The target is a transketolase-like pyrimidine-binding domain-containing protein, and the binder is an antibody Fv.

Target sequence: MMSHTNTQRHNSRARFFQGLIKLAEKDSSIILLTNDVGYSFVEKFAQLYPKQFLNCGIMEQTITGIAAGLALAGKKPYYYSMIPFVIMRNYEQLRNDILLQGLNVKLVAVQGGESYKFLGESHNMVCDDEDIKLLTHLPVDIYIPGEEGDVVEKTVEATYNIQKPAYIRL

Starting Fv: VH: EVQLVESGGGLVQPGGSLRLSCAASGFKLTVPAIHWVRQAPGKGLEWVASINPYLDSTSYADSVKGRFTISADTSKNTAYLQMNSLRAEDTAVYYCARSLSILRRDYYFDYWGQGTLVTVSS VL: DIQMTQSPSSLSASVGDRVTITCRASQSIRSDLAWYQQKPGKAPKLLIYSADVLDSGVPSRFSGSRSGTDFTLTISSLQPEDFATYYCQQDNSNSATFGQGTKVEIK

Here is the predicted structure of the unmutated complex.
């Protein structure tokens, strides 16, 4: 049986990526970056907008540098992966190359579901808000939209329009 | 539909105490930050306090530090402002408001309640 | 502390007029500025965030712009429902700071 957390996260992920797909149709500067993991939402974006998609393999530090470079070139990079790959394995590059410089990079992170618990802390958090604790002292806007009301759609709109780094946990 | 409803305003003597409530509906008061902003009669807007229930963090304007306490009860989907040692200059309409970012800074307020009047007078 | 200086303090205008309100920050706040409309006896309503982005449902006659630390709210053709007080607000720091307000009155 899927956990309550997994079901909720799939709904908010679907709504977020539906919004991102609509934006990418009208804005070719949106670039979706991921490491070498395949998920249905990423695959749909890649099929619709192959020139706006970059799979960088399992090199989180390199992906972070590419995102910083894309933002400096005027693109709108979205780095999507599991929480440890988005903010932990690459922490120094994230802090120095993106956040302290105020670059317009969107960090889109997901927590592994129940099926990933056996992989341990390398793919999950050790406590409920470890990601927030790591980021709270840094100049980054933090969004955890959930599923109620209009918060997912408002988060897509706001983070797209605000030209600053943001962390979005789906 | 997102709504914020303030209550608990009234007339109180200087040095007295009052507790304001902000009941939220249309979203869960577990993630977005909640703020109190006040407006003295005929004057502009002044930020008072903020709480992020997710981070369990609070902040206060210098004018109210040590006298006011903001809190939230997520089981009741309600935020509170406990106001102690009230002064005449605390007389205002008190609004609660929401922000989407949960960081302690970089707040703009996308929804506001209708406000509750607090009058501090002898 | 970031101070927001808003001008004018009041103005009189007729329906159909173009209205411009300015707000100056005491230091750089990049584009971290919002505009609110407040009618008498009512709560403020968000109009614009990030200096120039209209909130959902706000009429297109409202627009915002930035030049350095100077921010402008423009109403291209004033309507009867636009007679209100307007506030700017910076969101670049740990505390919100509002401008003093601009009252737009019927001429």
């Amino acid at each position: 049986m899927m956990s309550h957390t997994n079901t909720q996260r799939h709904n908010s992920r679907a709504r977020f990526f539906q919004g991102l797909i609509k934006l990418a149709e009208k804005d070719s500067s949106i670039i979706l970056l991921t490491n070498d993991v395949g998920y249905s939402f990423v695959e749909k974006f890649a099929q619709l907008y192959p020139k706006q998609f970059l799979n960088c393999g399992i090199m989180e530090q390199t992906i972070t540098g590419i995102a910083a470079g894309l933002a400096l070139a005027g693109k709108k990079p979205y780095y999507y992966s599991m929480i440890p790959f988005v903010i932990m394995r690459n922490y120094e590059q994230l802090r120095n190359d993106i956040l302290l410089q105020g670059l317009n990079v969107k960090l889109v992170a997901v927590q592994g579901g129940e099926s990933y618990k056996f992989l341990g802390e390398s793919h999950n958090m050790v406590c409920d808000d470890e990601d927030i604790k790591l980021l709270t002292h840094l100049p980054v806007d933090i969004y955890i939209p959930g599923e109620e009301g209009d918060v997912v759609e408002k988060t897509v709109e706001a983070t797209y329009n605000i030209q600053k780094p943001a962390y979005i946990r789906l | 539909e997102v709504q914020l409803v303030e209550s608990g305003g009234g007339l109180v003597q200087p040095g007295g105490s009052l507790r304001l409530s902000c009941a939220a509906s249309g979203f869960k008061l577990t993630v977005p930050a909640i703020h109190w902003v006040r407006q003295a009669p005929g004057k502009g807007l002044e930020w008072v306090a903020s709480i992020n229930p997710y981070l369990d963090s609070t902040s206060y304007a210098d004018s109210v530090k040590g006298r006011f306490t903001i809190s939230a009860d997520t089981s009741k989907n309600t935020a509170y402002l406990q106001m102690n040692s009230l002064r005449a200059e605390d007389t205002a309409v008190y609004y609660c408001a929401r922000s989407l970012s949960i960081l302690r800074r970089d707040y703009y307020f996308d929804y506001w309640g209708q406000g509750t009047l607090v009058t501090v007078s002898s | 502390d970031i101070q927001m200086t808003q001008s004018p303090s009041s103005l009189s205008a007729s329906v159909g007029d173009r209205v411009t309100i300015t707000c100056r920050a005491s230091q750089s706040i990049r584009s971290d500025l919002a505009w609110y409309q407040q009618k008498p006896g009512k709560a403020p309503k968000l109009l614009i965030y990030s200096a120039d982005v209209l909130d959902s449902g706000v009429p297109s006659r409202f627009s915002g712009s930035r030049s350095g630390t100077d921010f402008t709210l423009t109403i291209s053709s004033l309507q009867p429902e636009d007679f209100a007080t307007y506030y700017c607000q910076q969101d670049n720091s740990n505390s919100a700071t509002f401008g003093q307000g601009t009252k737009v009155e019927i001429k």

Numbering is sequential along each chain. Binder residues carry the label VH or VL, and unlabelled residues belong to the target. All structures and effects on binding are computational predictions, not measurements.

The site centres on the strand D141–Y143. It is flanked by D129, I132, T136 and R169 on one side, and by the helix D150–N161 and loop I162–K164 on the other. In the starting design, CDR-H3 pairs with the backbone of I142, CDR-H2 covers I132, and VL Y49 rests on A158 and I162. Salt bridges reach D150, K154 and K164. Each design is compared with the parent sequence, the best found up to that point.

## Design 1

Together, VH F27K, VH S101R and VL S50W are predicted to destabilize the complex severely. In the parent sequence, VH S101 lies against Y143, while VH F27 and VL S50 only graze the target. The larger arginine and tryptophan may crowd the interface, but the model finds no reliable pose to confirm this.

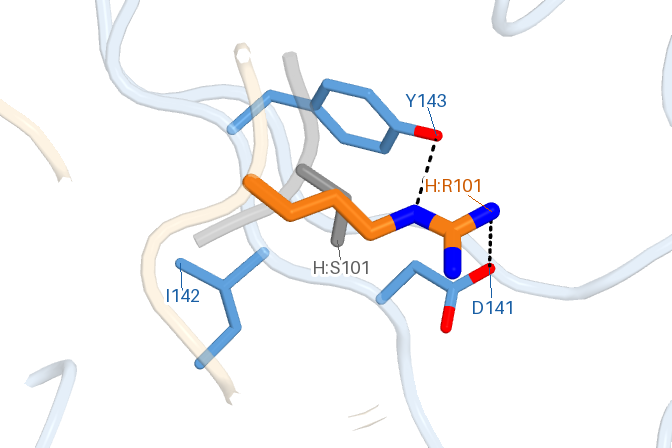
VH S101R beside D141, I142 and Y143, with the old side chain gray, the new one orange and target residues blue. In every panel, a dashed line is a polar contact in that particular model; the description keeps to bonds found in a majority of the models.

## Design 2

VH Y54R ranks better and becomes the parent sequence. The tyrosine contacted D129, I132 and I144 and hydrogen-bonded to R169. Arginine retains the D129 and I144 contacts and adds a salt bridge to D129, which plausibly outweighs its proximity to the positive R169 in this background.

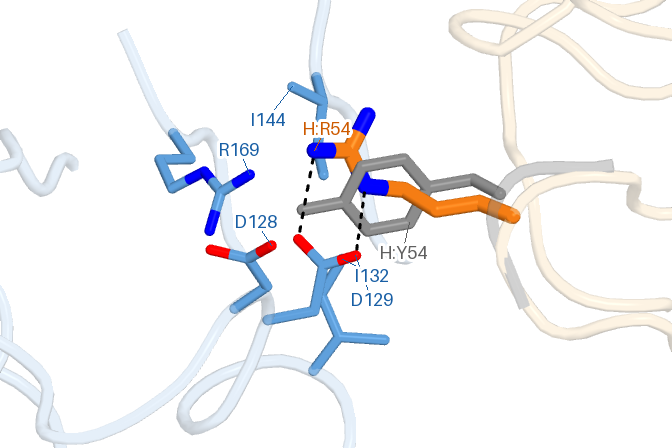
VH Y54R with D128, D129, I132, I144 and R169.

## Design 3

VH D106S is predicted to boost binding and is carried forward. The aspartate formed a salt bridge with K164 but sat against the negative D141. Serine gives up that bridge and hydrogen-bonds to D141, suggesting that relief of the repulsion is worth more than the lost ion pair.

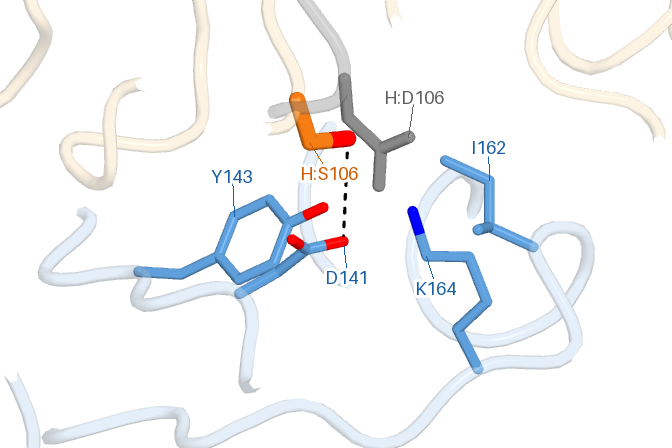
VH D106S with D141, Y143, I162 and K164.

## Design 4

The combination of VH F27Y, VH Y111K and VL Y49K ranks worse and is dropped. VL K49 gains a salt bridge to E157 but loses the tyrosine's hydrogen bond to N161. VH K111 loses the hydrogen bond to D150, while VH Y27 remains peripheral. The lost bonds may explain the decline, although no edit is isolated.

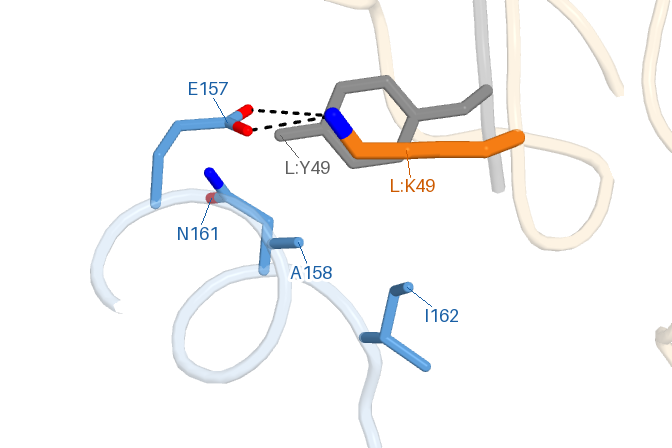
VL Y49K with E157, A158, N161 and I162.

## Design 5

VH L55I leaves predicted binding essentially unchanged and is not retained. Both isomers lie against I132, so this hydrophobic contact appears insensitive to where the side chain branches.

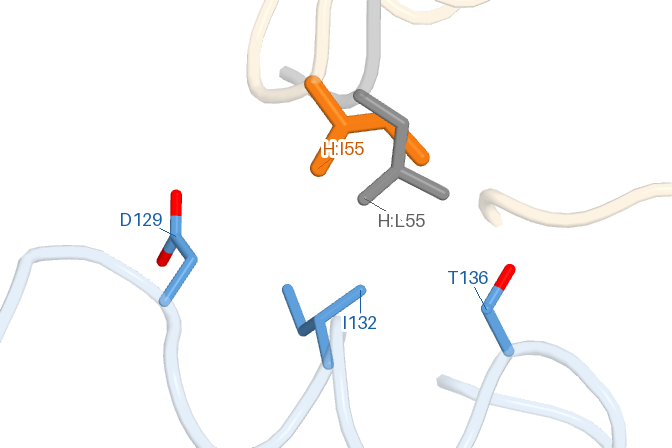
VH L55I with D129, I132 and T136.

## Design 6

For VH Y111D, the predicted effect is neutral, and the parent sequence stands. A hydrogen bond to D150 is exchanged for a salt bridge with K154, while VH D110 loses its packing against that lysine. These changes may cancel.

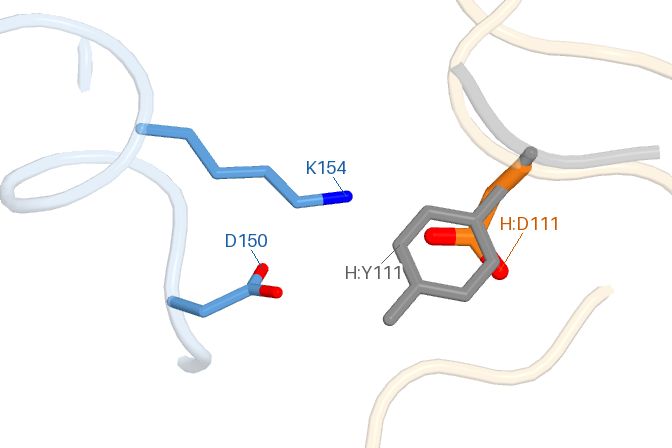
VH Y111D with D150 and K154.

## Design 7

VL N92Y ranks level with the parent sequence and is not kept. Neither side chain at this CDR-L3 position makes a persistent target contact, consistent with the lack of effect.

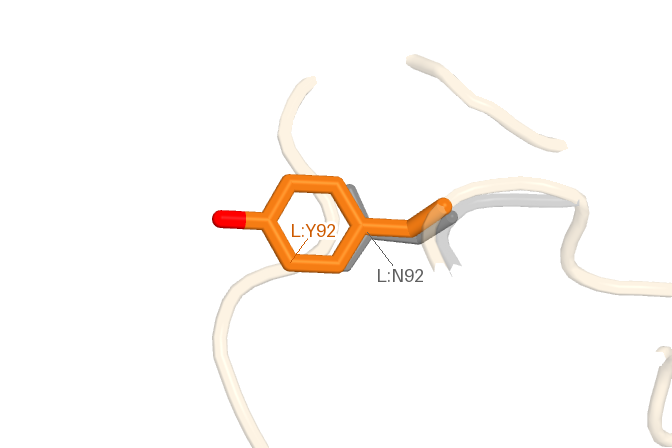
VL N92Y, with no target residue close enough to be drawn.

## Design 8

VH K28S, VH R104G and VH R105G are jointly predicted to stabilize the complex, and all enter the parent sequence. VH R104 had no stable contact, and VH R105 hydrogen-bonded to the L138 backbone. Now VH G104 brushes V140 and D141, and the backbone of VH G105 bonds to D141. At VH position 28, packing against E148 gives way to a backbone hydrogen bond. Glycine's flexibility may let CDR-H3 settle along the strand, but the contributions cannot be separated.

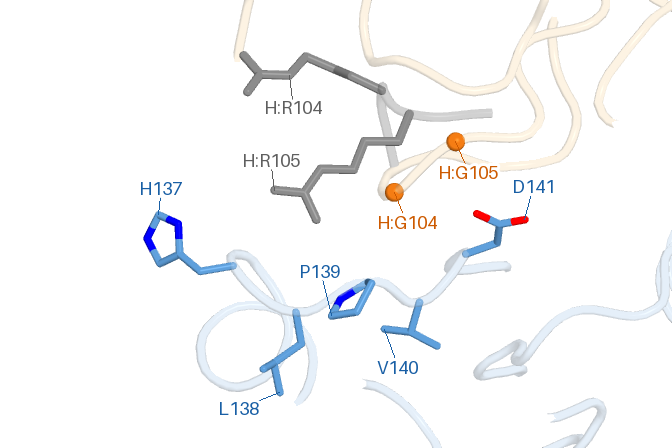
VH R104G and VH R105G with H137, L138, P139, V140 and D141.

## Design 9

With VH G104Y, VL R30S and VL Y49R, the predicted effect is strongly negative, and the edits are discarded. No dependable pose emerges, so the cause is unresolved. The design removes both the newly introduced VH G104 and the ring covering A158, N161 and I162, whereas VL R30 had only marginal contacts.

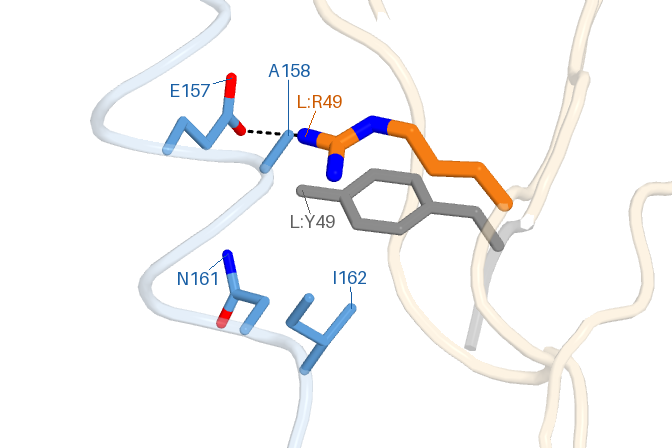
VL Y49R with E157, A158, N161 and I162.

## Design 10

VH G104E, VH S106P and VL R30K together rank far worse and are not adopted. Proline cannot supply the side-chain hydrogen bonds that VH S106 makes to D141 and K164 in the parent sequence, and glutamate could bring negative charge back near D141. Both explanations are tentative because the model cannot place this Fv with confidence.

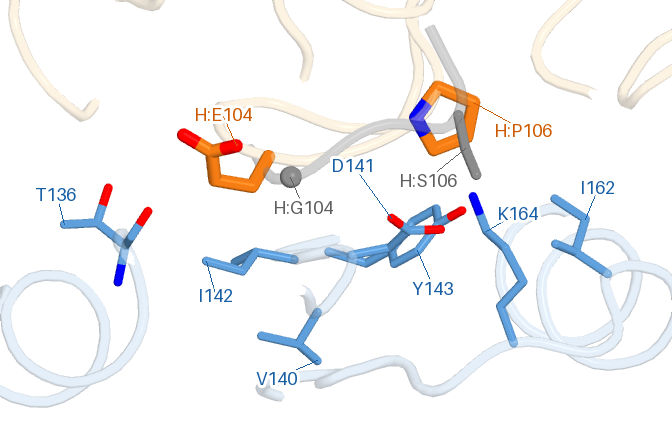
VH S106P and VH G104E with T136, V140, D141, I142, Y143, I162 and K164.

## Design 11

The predicted effect of VH L29I, VH P32V and VL N92L is positive, making this the parent sequence. None of the original residues held a steady target contact, and among the replacements only VH V32 reaches the target, lightly, at V151. The hydrogen bonds from VH S28 to E148 and from VH Y111 to D150 disappear. The contacts do not explain the gain, which might reflect a change in CDR-H1 conformation.

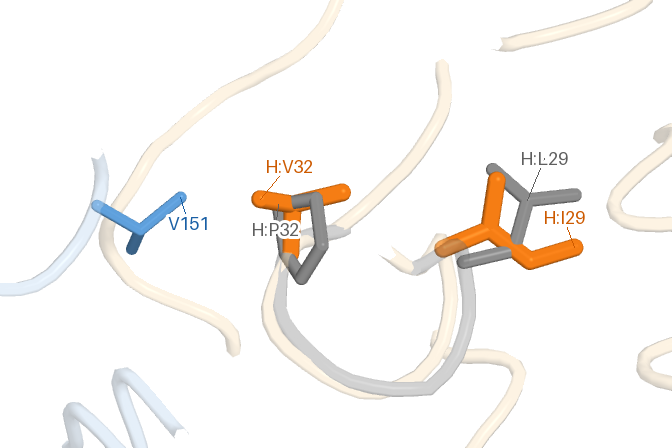
VH P32V and VH L29I with V151.

## Design 12

The reversion VH R54Y ranks about the same, so arginine stays. Tyrosine replaces the D129 salt bridge with hydrogen bonds to R169 and the D128 backbone, while still contacting D129 and I144. The advantage of arginine in design 2 therefore seems to depend on the surrounding sequence.

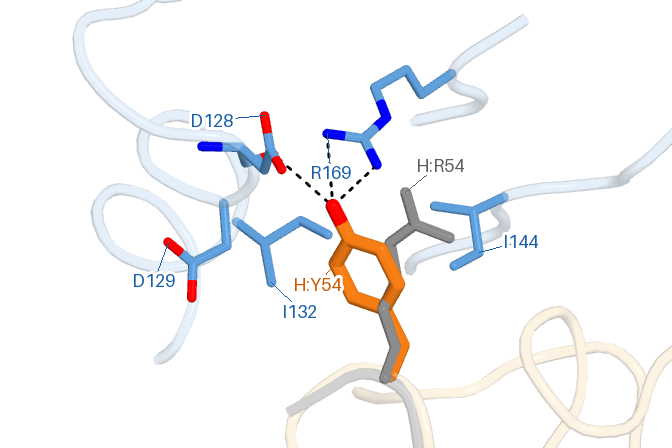
VH R54Y with D128, D129, I132, I144 and R169.

## Design 13

VH L55M is predicted neither to boost nor to diminish binding, and leucine remains. Methionine preserves the contacts with D129 and I132 and extends to K133. As in design 5, different hydrophobic side chains appear to serve equally well here.

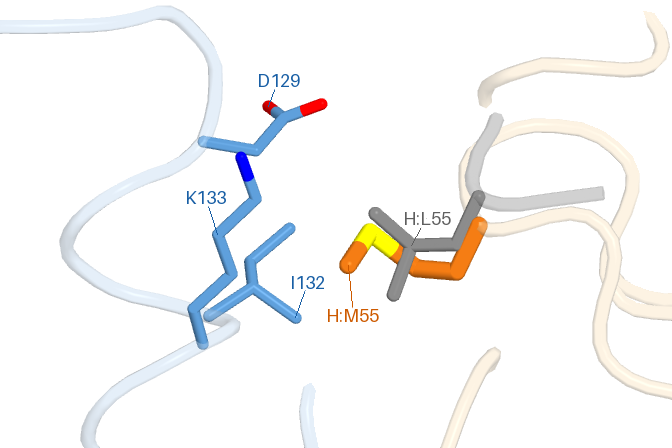
VH L55M with D129, I132 and K133.

## Design 14

Combining VH F27N, VH D110Y and VL R30D is predicted to diminish binding sharply, and the parent sequence is retained. VH N27 gains a hydrogen bond to the P145 backbone, and VL D30 loses touch with the target. The salt bridges from VH D110 to K154 and from VH R98 to D150 both vanish, although VL D55 now pairs with K154. Disruption of this charge network is a plausible cause, but cannot be assigned to one edit.

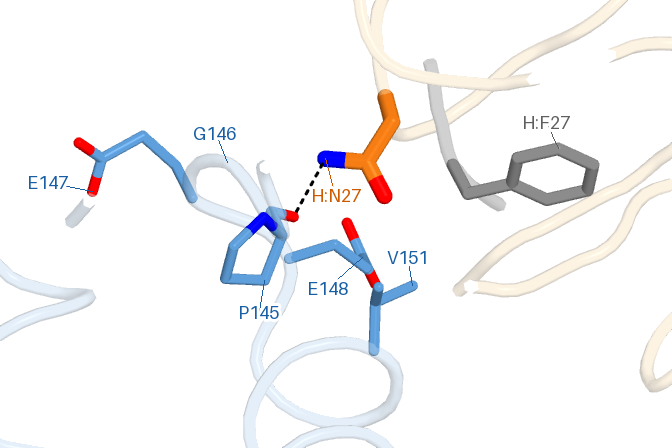
VH F27N with P145, G146, E147, E148 and V151.

## Design 15

VH V31F has no appreciable predicted effect and is left out. Valine contacts P145 and V151, whereas phenylalanine lies over I144, P145 and G146. The larger ring seems to relocate the packing without improving it.

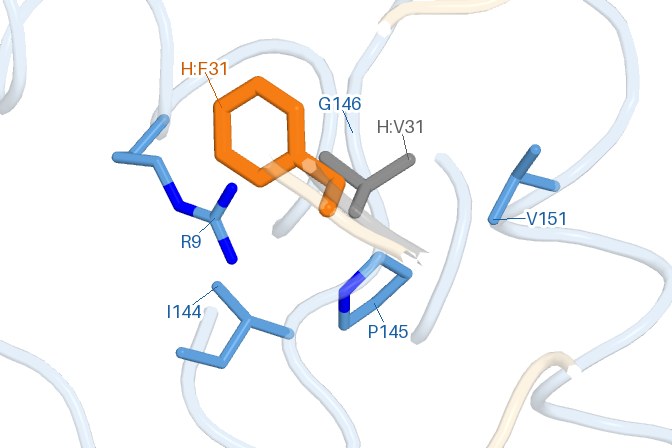
VH V31F with R9, I144, P145, G146 and V151.

## Design 16

A design carrying VH G105L, VL Y49K and VL S50Q ranks far worse and is set aside. VH L105 keeps the backbone bond to D141 and adds contact with P139, while VL Q50 settles against I162. VL K49 retains only A158, losing I162 and N161. Removal of the tyrosine is a possible cause, as in designs 4 and 9, but it is never tested alone.

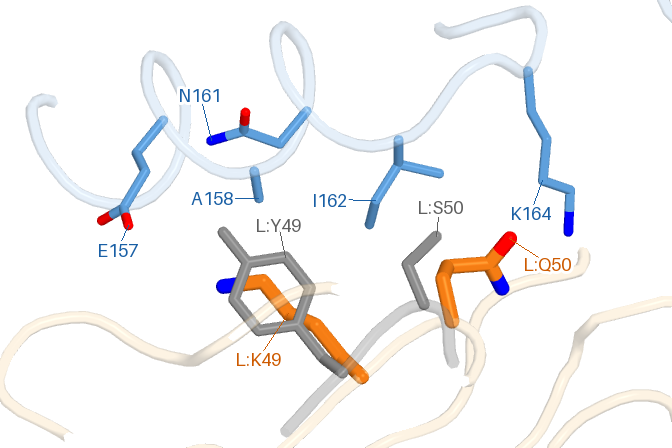
VL Y49K and VL S50Q with E157, A158, N161, I162 and K164.

## Design 17

VH L103S ranks on a par with the parent sequence and is not taken up. Both residues contact I142 and form a backbone-to-backbone hydrogen bond with it, suggesting that this position contributes mainly through its main chain.

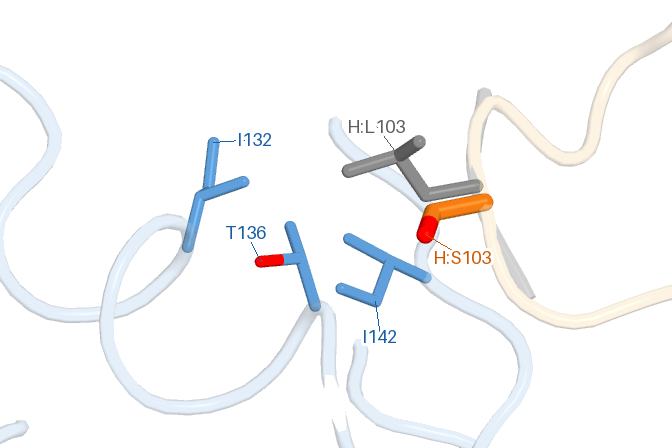
VH L103S with I132, T136 and I142.

## Final design and site preferences

Design 11 is the best overall. It ranks far better than the starting design and has a confidently predicted interface. It carries VH K28S, L29I, P32V, Y54R, R104G, R105G and D106S, together with VL N92L.

Final Fv: VH: EVQLVESGGGLVQPGGSLRLSCAASGFSITVVAIHWVRQAPGKGLEWVASINPRLDSTSYADSVKGRFTISADTSKNTAYLQMNSLRAEDTAVYYCARSLSILGGSYYFDYWGQGTLVTVSS VL: DIQMTQSPSSLSASVGDRVTITCRASQSIRSDLAWYQQKPGKAPKLLIYSADVLDSGVPSRFSGSRSGTDFTLTISSLQPEDFATYYCQQDLSNSATFGQGTKVEIK

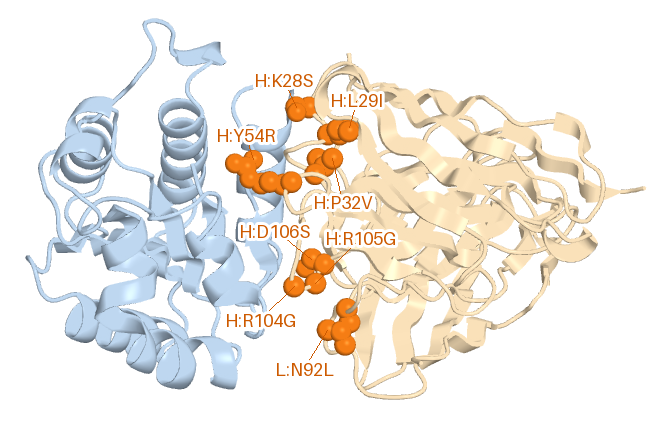
The final complex, with the target pale blue, the binder pale orange and side chains that differ from the start as orange spheres.

The predictions favor a CDR-H3 that follows the target's strand, with backbone hydrogen bonds from VH I102 and VH L103 to I142 and from VH G105 to D141. VH L100 and VH I102 add hydrophobic packing on Y143 and I144, respectively. At VH position 106, a small neutral hydrogen-bonding side chain is favored over an acid beside D141. The glycines at VH positions 104 and 105 are supported only as part of a combination.

Around this core, the best models pair VH R98 with D150, VH D110 with K154 and VL D32 with K164, and place the VL Y49 ring over A158, N161 and I162. VH position 54 accepts arginine or tyrosine, VH position 55 accepts leucine, isoleucine or methionine, and extra bulk at VH position 31 brings no predicted gain.

The predictions argue against replacing VL Y49 with a basic residue, removing the charge of VH D110, or putting bulky, acidic or proline residues at VH positions 101, 104 and 106, respectively. Each of these edits is tested only alongside others, so its individual cost remains uncertain.